# A nanobody against the toxin CcdB

A tryptophan, set among isoleucines, a proline and other nonpolar residues, marks this site on CcdB, a toxin from Burkholderiales.

Target sequence: MAQFDVYTNPMADQRARIPYWLDLQSDHIAQLGSRVIIPLRTLSSMGPRIDGLQPLVTVGQQELCADVPSVASFPARLLKTPHSSIATQRHDLIAALDYLLSGF

Starting nanobody (VHH): QVQLAESGGGLVQPGGSLRLSCSASGGTFDFNFSGWYRQAPGKQRELVASILELGGVITNYADSVKGRFTISRDNVEKRVYLEMNNLKPEDTAVYYCNAHSFADGYWGQGTQVTVSS

The two are predicted to dock like this:
Amino acid sequence: MAQFDVYTNPMADQRARIPYWLDLQSDHIAQLGSRVIIPLRTLSSMGPRIDGLQPLVTVGQQELCADVPSVASFPARLLKTPHSSIATQRHDLIAALDYLLSGF
Amino acid sequence: QVQLAESGGGLVQPGGSLRLSCSASGGTFDFNFSGWYRQAPGKQRELVASILELGGVITNYADSVKGRFTISRDNVEKRVYLEMNNLKPEDTAVYYCNAHSFADGYWGQGTQVTVSS
């Protein structure tokens, strides 16, 4: 598992609204039993996005909302084989985290 | 279904104070992120203050309100507050409560704050 790996949401009943989980945890903290996760939401399942905090990302050919304010911690054992990685889209994701944590 | 409700808005003179409150109905106020946003006529909605509980508590404020506004959360009363002191005419706006759990995010309908002599 690596930072910006994308996993199919392990909670099957949520997948229509939240198809994927995004792993934001640094690769340097591998001994922790948990990962910092944000949901990747379908645009149809949410209201207006907050510019800068909820960037758009693409997984395969699907455009999703990276809902950074909904960040949470989960046990690492819930994360199996990654579906893909969006590390190439890291710039907007890091900017959104910086906005969340630092204010502006 | 969870609904957020703001209260405590109103008309106040410059230099005055107000305390905004946000609560949830149709569920519990059990969110990792809570924030206060505001929107003045003709302007974009902006973050005023936020409180994030991720292992610890992190608060952030817009530069324009630092030192005057305080966000807090009361886990007994299940509310989020915005204490607003030394209010200025430029603080006039509709103030919105926003909160997110991992699965869901919500907005309140807003409460008007007007600062005028």
């Amino acid at each position: 598992m690596a930072q910006f790996d994308v996993y199919t949401n392990p909670m099957a009943d949520q997948r229509a609204r939240i198809p994927y989980w995004l792993d934001l945890q640094s690769d340097h903290i591998a001994q922790l039993g948990s990962r910092v996760i944000i949901p990747l939401r379908t645009l149809s399942s949410m209201g207006p996005r907050i510019d800068g905090l909820q960037p758009l990302v693409t997984v395969g050919q699907q455009e999703l909302c990276a809902d950074v304010p909904s960040v949470a911690s989960f046990p690492a054992r819930l994360l199996k084989t990654p579906h893909s990685s969006i590390a190439t889209q890291r710039h907007d994701l890091i900017a959104a985290l910086d906005y969340l944590l630092s204010g502006f | 279904q969870v609904q957020l409700a703001e209260s405590g808005g109103g008309l106040v003179q410059p230099g005055g104070s107000l305390r905004l409150s946000c609560s949830a109905s149709g569920g519990t106020f059990d969110f990792n992120f809570s924030g206060w946003y505001r929107q003045a006529p003709g302007k974009q909605r902006e973050l005023v203050a936020s409180i994030l509980e991720l292992g610890g508590v992190i608060t952030n404020y817009a530069d324009s309100v630092k030192g005057r506004f305080t966000i807090s959360r009361d886990n007994v009363e299940k509310r989020v507050y915005l204490e607003m002191n030394n209010l200025k005419p430029e603080d006039t706006a509709v103030y919105y409560c926003n909160a997110h759990s991992f699965a869901d995010g919500y907005w309140g309908q807003g409460t008007q704050v007007t600062v005028s002599s």

Both complexes and binding outcomes were computed, and nothing was measured. Numbering runs sequentially along each chain rather than by an antibody scheme. Swapped residues are always the binder's, and the residues they contact are the target's.

## Trial 1: L54R

Leu54 in CDR2 lay against the target's Val71 and Ala72. With arginine there, predicted binding was reduced. The variant could not be placed reliably, perhaps because a long, charged side chain suits this small nonpolar patch poorly.

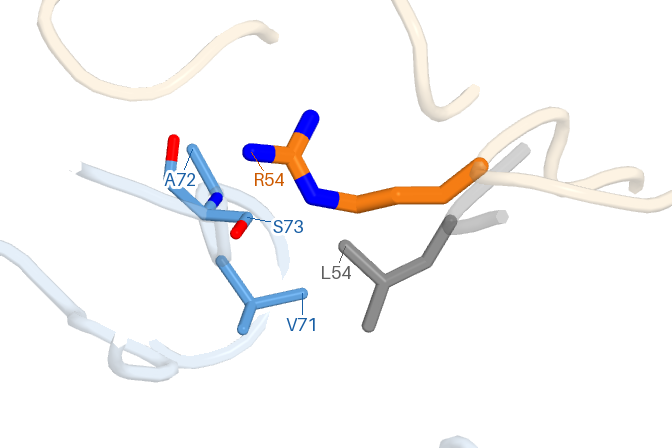
L54R overlaid on the earlier pose near target Val71, Ala72 and Ser73, with the old side chain gray, the new one orange and the target blue. Each close-up shows one of several predicted models, with close polar atoms joined by dashes; a bond that most other predictions lack is treated as absent in the text.

## Trial 2: D104W

Asp104 in CDR3 formed a salt bridge with the target's Arg17. Computed binding went up, and D104W was carried forward. Tryptophan packed against the same arginine, whose flat, charged end can pair well with an aromatic ring. That contact may be worth more than a salt bridge competing with water.

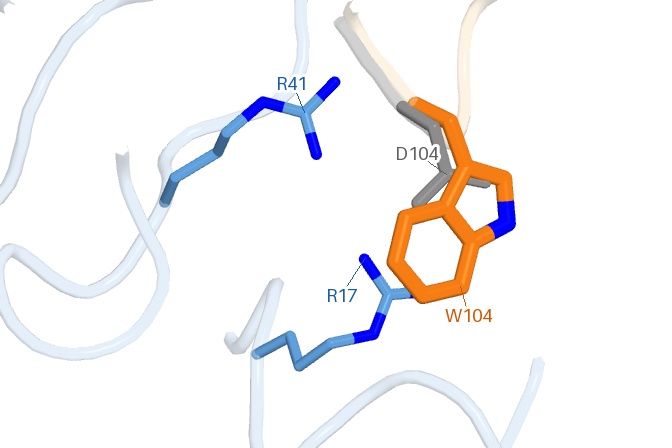
D104W beside target Arg17 and Arg41.

## Trial 3: S101N + F102I

In CDR3, Ser101 hydrogen-bonded through its backbone to the target's Ser70. Phe102 sat in a pocket of Trp21, Ile37, Ile38, Pro39, Ala72 and Phe74, its backbone bonded to Arg41. The pair was predicted to be beneficial and joined the running best.

Both backbone bonds survived, and Ile102 reached all of the pocket except Phe74. The binder's Leu54 also gained contact with Ser73. These small shifts do not clearly explain the gain or assign it to either swap.

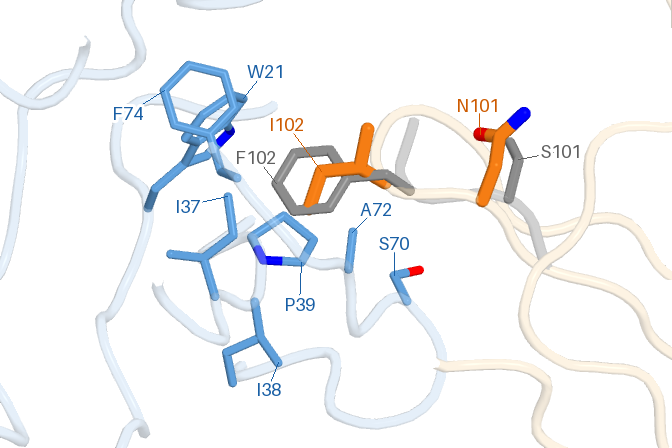
S101N + F102I among target Trp21, Ile37, Pro39, Ser70 and Phe74.

## Trial 4: N32I + H100L

Asn32 in CDR1 hydrogen-bonded to the backbone of the target's Val71, while His100 in CDR3 rested on Pro69 and bonded to Ser70. The variant scored far below the running best, with no dependable model of the complex. Neither new side chain can hydrogen-bond, so either swap may have left a polar target group unpaired.

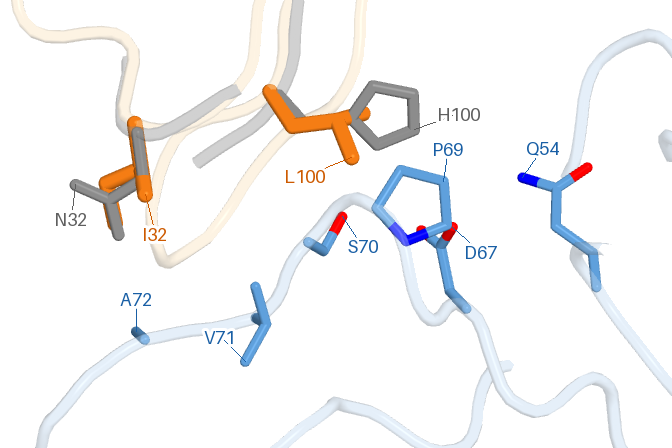
N32I + H100L overlaid on the earlier pose near target Pro69, Ser70 and Val71.

## Trial 5: N101L

Asn101 bonded to the target's Ser70 through its backbone. Leucine was predicted to be very harmful, and the binding mode became uncertain. Leucine has the same backbone, so the contacts do not explain this. Serine and asparagine, both small and polar, may better support the loop's shape.

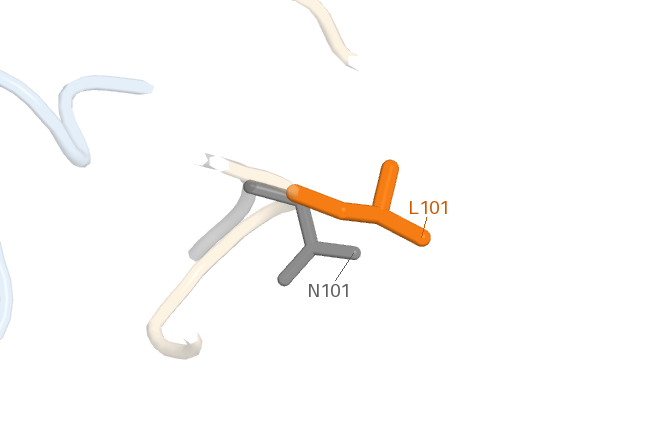
N101L overlaid on the earlier pose, with no target residue near enough to draw.

## Trial 6: S50K

Ser50 in CDR2 only grazed the target's Leu100. Computed binding fell steeply with lysine, and no convincing pose emerged. A light contact need not mean spare room: lysine may have crowded the interface or buried a charge beside nonpolar residues.

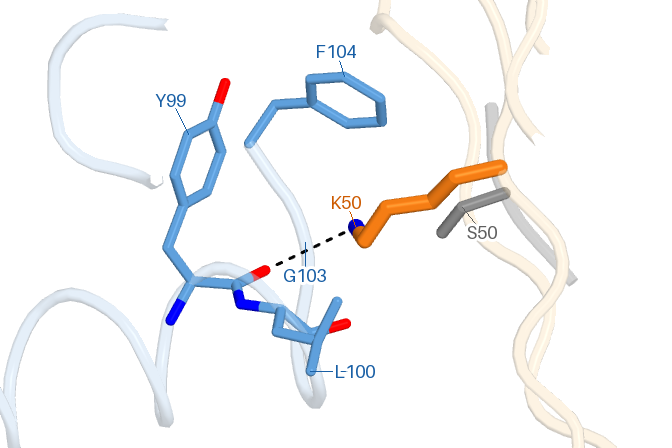
S50K near target Tyr99, Leu100, Gly103 and Phe104.

## Trial 7: L54I + W104F

Leu54 now touched the target's Val36, Val71, Ala72 and Ser73, and Trp104 lay on Arg17. Predicted binding was greatly reduced.

Ile54 kept only Val71 and Ala72, the binder's Phe104 still met Arg17, and Ile102 lost its backbone bond to Arg41. Altered branching or a smaller ring could have loosened the fit, although both swaps were chemically conservative.

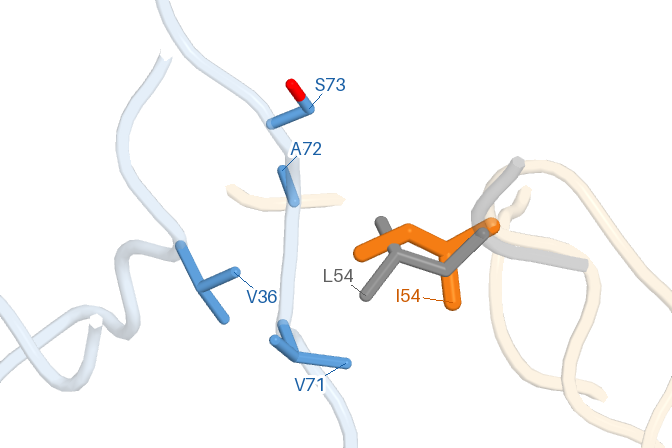
L54I beside target Val36, Val71, Ala72 and Ser73.

## Trial 8: S34L + I102F

Ser34 in CDR1 had no consistent contact with the target, and Ile102 occupied the Trp21 pocket. This variant scored above the running best and replaced it.

The restored Phe102 reached Phe74 again, while Leu34 also made no lasting contact. Elsewhere, the binder's Asn32 lost its bond to Val71, and Leu54 let go of Val36 and Ser73. Fuller pocket packing may have helped, as may an effect of Leu34 within the nanobody, but neither was tested alone.

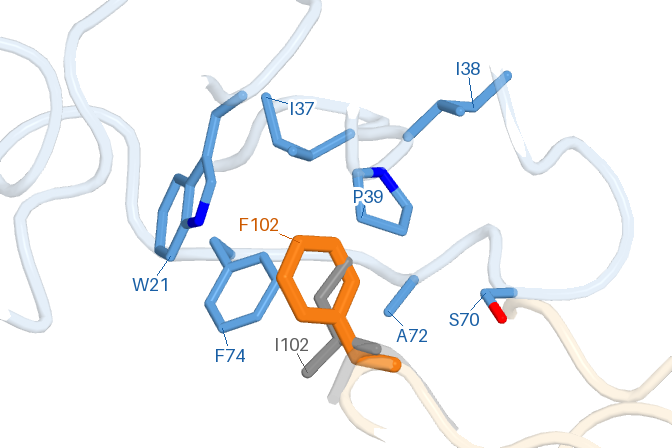
I102F among target Trp21, Ile37, Ile38, Pro39, Ala72 and Phe74.

## Trial 9: L52I + F102R

Leu52 in CDR2 spanned the target's Val71 and Leu100, and Phe102 filled the pocket. The pair was predicted to be strongly deleterious, leaving no trustworthy pose. Burying arginine in a nonpolar pocket is the likelier cause, though the change in branching at 52 may have contributed.

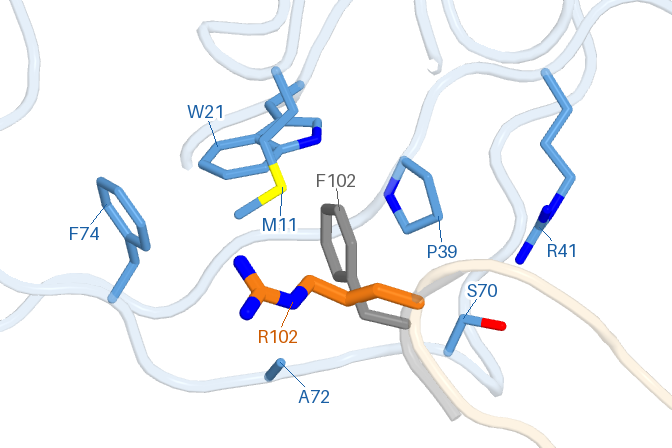
F102R near target Trp21, Pro39, Arg41 and Phe74.

## Trial 10: N32Y + F102Y

Asn32 by now only brushed the target's Val71 and Ala72, while Phe102 was packed against Trp21 and its neighbors. Computed binding dropped sharply, and the model could not settle on an arrangement. The pocket may have no room or partner for a hydroxyl, or the bulkier residue at 32 may have clashed.

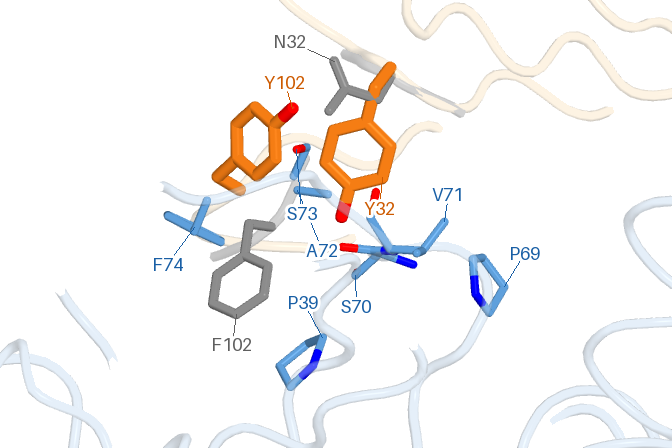
N32Y + F102Y overlaid on the earlier pose near target Pro39, Val71, Ala72 and Phe74.

## Trial 11: N32D + H100G

Asn32 was at the edge of the target's Val71 and Ala72, and His100 engaged Pro69 and Ser70. The result scored well below the running best, and its placement was unreliable. Glycine removes histidine's packing and side-chain hydrogen bond and may loosen CDR3. The added charge at 32 could also have mattered.

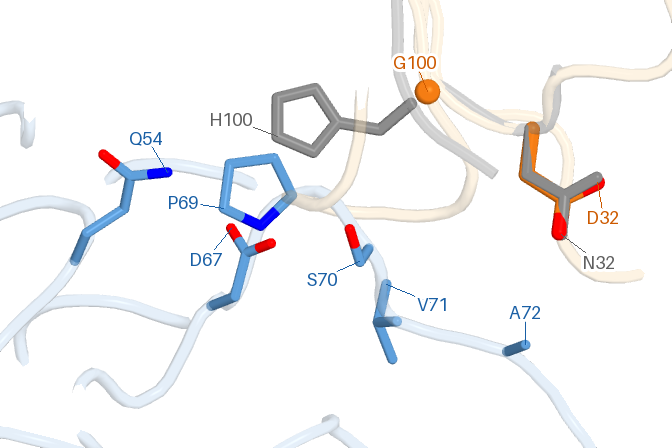
N32D + H100G overlaid on the earlier pose near target Pro69, Ser70, Val71 and Ala72.

## Trial 12: S50E + H100Y

Ser50 lightly touched the target's Phe104, and His100 lay on Pro69 while bonding to Ser70. Together the swaps were predicted to be very harmful, and no credible complex formed. Glutamate, like lysine earlier, may be too long and charged for position 50. Tyrosine keeps a ring but puts its polar group farther out than histidine does.

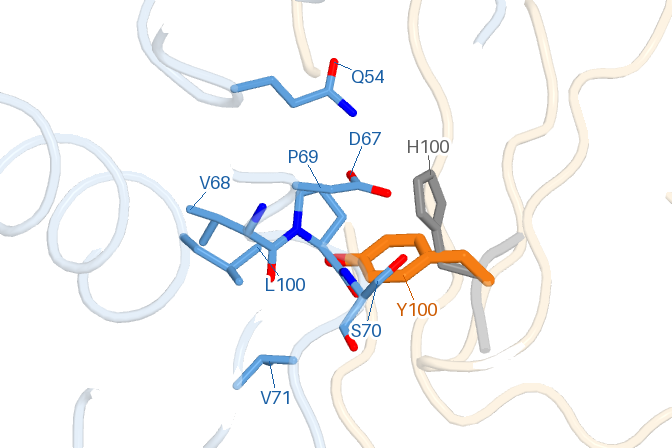
H100Y near target Gln54, Asp67, Pro69 and Ser70.

## Trial 13: H100M + A103L

His100 held the target's Pro69 and Ser70, and Ala103 in CDR3 bonded through its backbone to Arg17 and Arg41. Computed binding went down.

Met100 only skimmed Gln54, Asp67 and Ser70. Leu103 kept its backbone bonds and added packing on Gln14, and the binder's Asn101 gained a backbone bond to Arg41. The loss of histidine's contacts probably outweighed these additions.

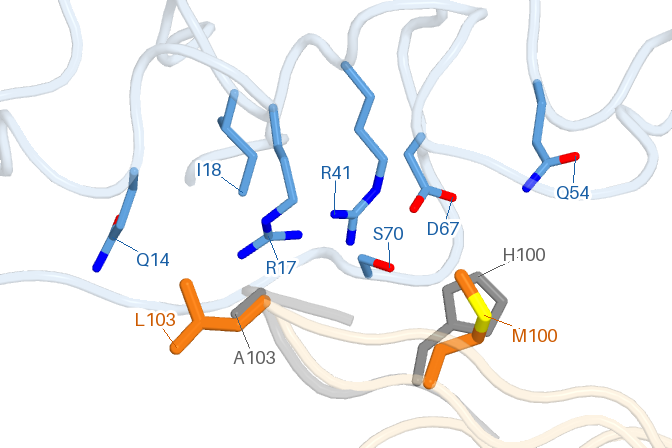
H100M + A103L near target Gln14, Arg17, Arg41, Gln54, Asp67 and Ser70.

## Trial 14: F33L + F102M

Phe33 in CDR1 covered the target's Pro69 and Leu100, and Phe102 extended to Phe74 in the pocket. Predicted binding was much reduced.

Leu33 kept its partners, while Met102 fell short of Phe74. The binder also lost packing of Arg45 on Ile50, Leu52 on Leu100 and Asn60 on Gly103. Removing both rings may have loosened the wider interface. Missing Phe74 is an incomplete explanation, since Ile102 also missed it in a design that fared well.

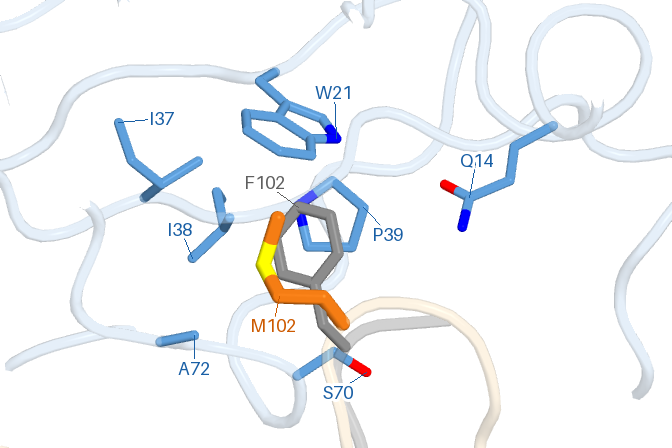
F102M among target Trp21, Ile37, Ile38, Pro39 and Ala72.

## Trial 15: I58W + F102E

Ile58 in CDR2 rested on the target's Leu101, and Phe102 sat beside Trp21. The variant scored far below the running best and lacked a reliable pose. Moving a carboxylate from water into a nonpolar pocket is probably costly, and tryptophan may have been too large at 58.

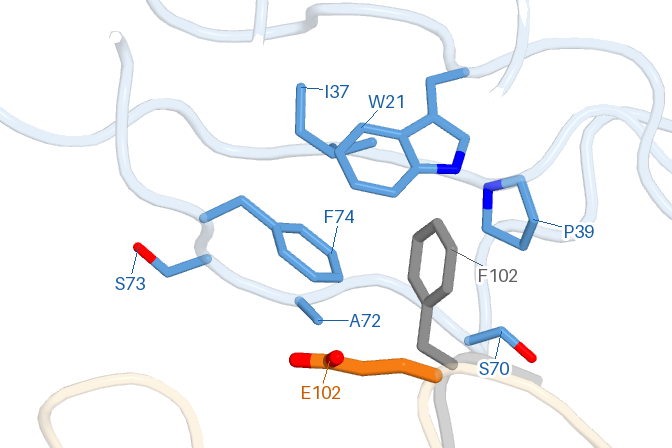
F102E overlaid on the earlier pose near target Trp21, Ile37, Pro39 and Phe74.

## Trial 16: F33L + L54F

Phe33 contacted the target's Pro69 and Leu100, and Leu54 contacted Val71 and Ala72. This combination was predicted to be highly deleterious, and the docking was uncertain. F33L had retained a pose in trial 14, which casts suspicion on the bulky ring at 54, though neither swap was isolated.

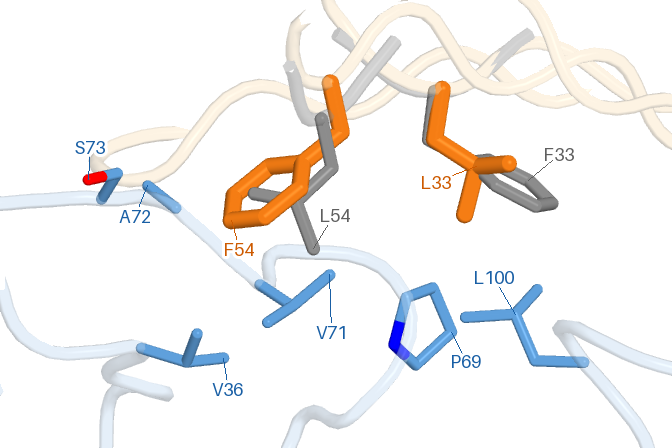
F33L + L54F near target Pro69, Val71, Ala72 and Leu100.

## Trial 17: H100I + F102W

His100 met the target's Pro69 and Ser70, and Phe102 occupied the pocket. Computed binding went down by a wide margin, with no well-defined complex. Isoleucine cannot replace histidine's hydrogen bond, and tryptophan may overfill the pocket.

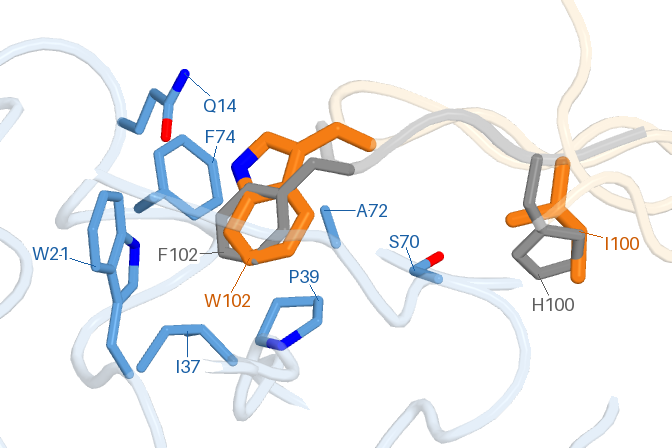
H100I + F102W near target Trp21, Pro39, Ser70 and Phe74.

## The best design

The design from trial 8 was the best overall, with predicted binding greatly improved over the start and a confidently modeled interface. It carried S34L, S101N and D104W, with position 102 back at phenylalanine.

Final sequence: QVQLAESGGGLVQPGGSLRLSCSASGGTFDFNFLGWYRQAPGKQRELVASILELGGVITNYADSVKGRFTISRDNVEKRVYLEMNNLKPEDTAVYYCNAHNFAWGYWGQGTQVTVSS

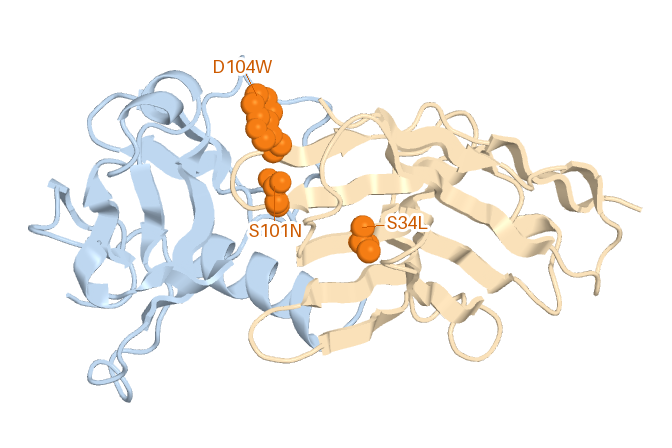
The final complex, with the target pale blue, the binder pale orange and side chains that differ from the start as orange spheres.

## What this target wants

The predictions favor a CDR3 that combines nonpolar packing with backbone hydrogen bonds to the target's Ser70, Arg17 and Arg41. The binder's position 102 suits phenylalanine in the Trp21 pocket, with isoleucine also workable. They favor histidine at 100 for the target's Pro69 and Ser70, and a small polar residue at 101. Tryptophan at 104, against the target's Arg17, was the only gain traced to a single swap.

Around that loop, the models support keeping the binder's Phe33, Leu52, Leu54 and Ile58 on the nonpolar surface formed by the target's Pro69, Val71, Ala72, Leu100 and Leu101. Framework contacts were never varied: the binder's Tyr37, Arg45 and Trp107 covered the target's Ile50, while Leu47, Asn60, Ala62 and Asp63 held its C-terminal end.

The predictions argue against long, charged residues at the binder's 50 and 54, and against leucine at 101. They also disfavor replacing His100, or putting charged or larger residues at 102, although that evidence came entirely from paired swaps.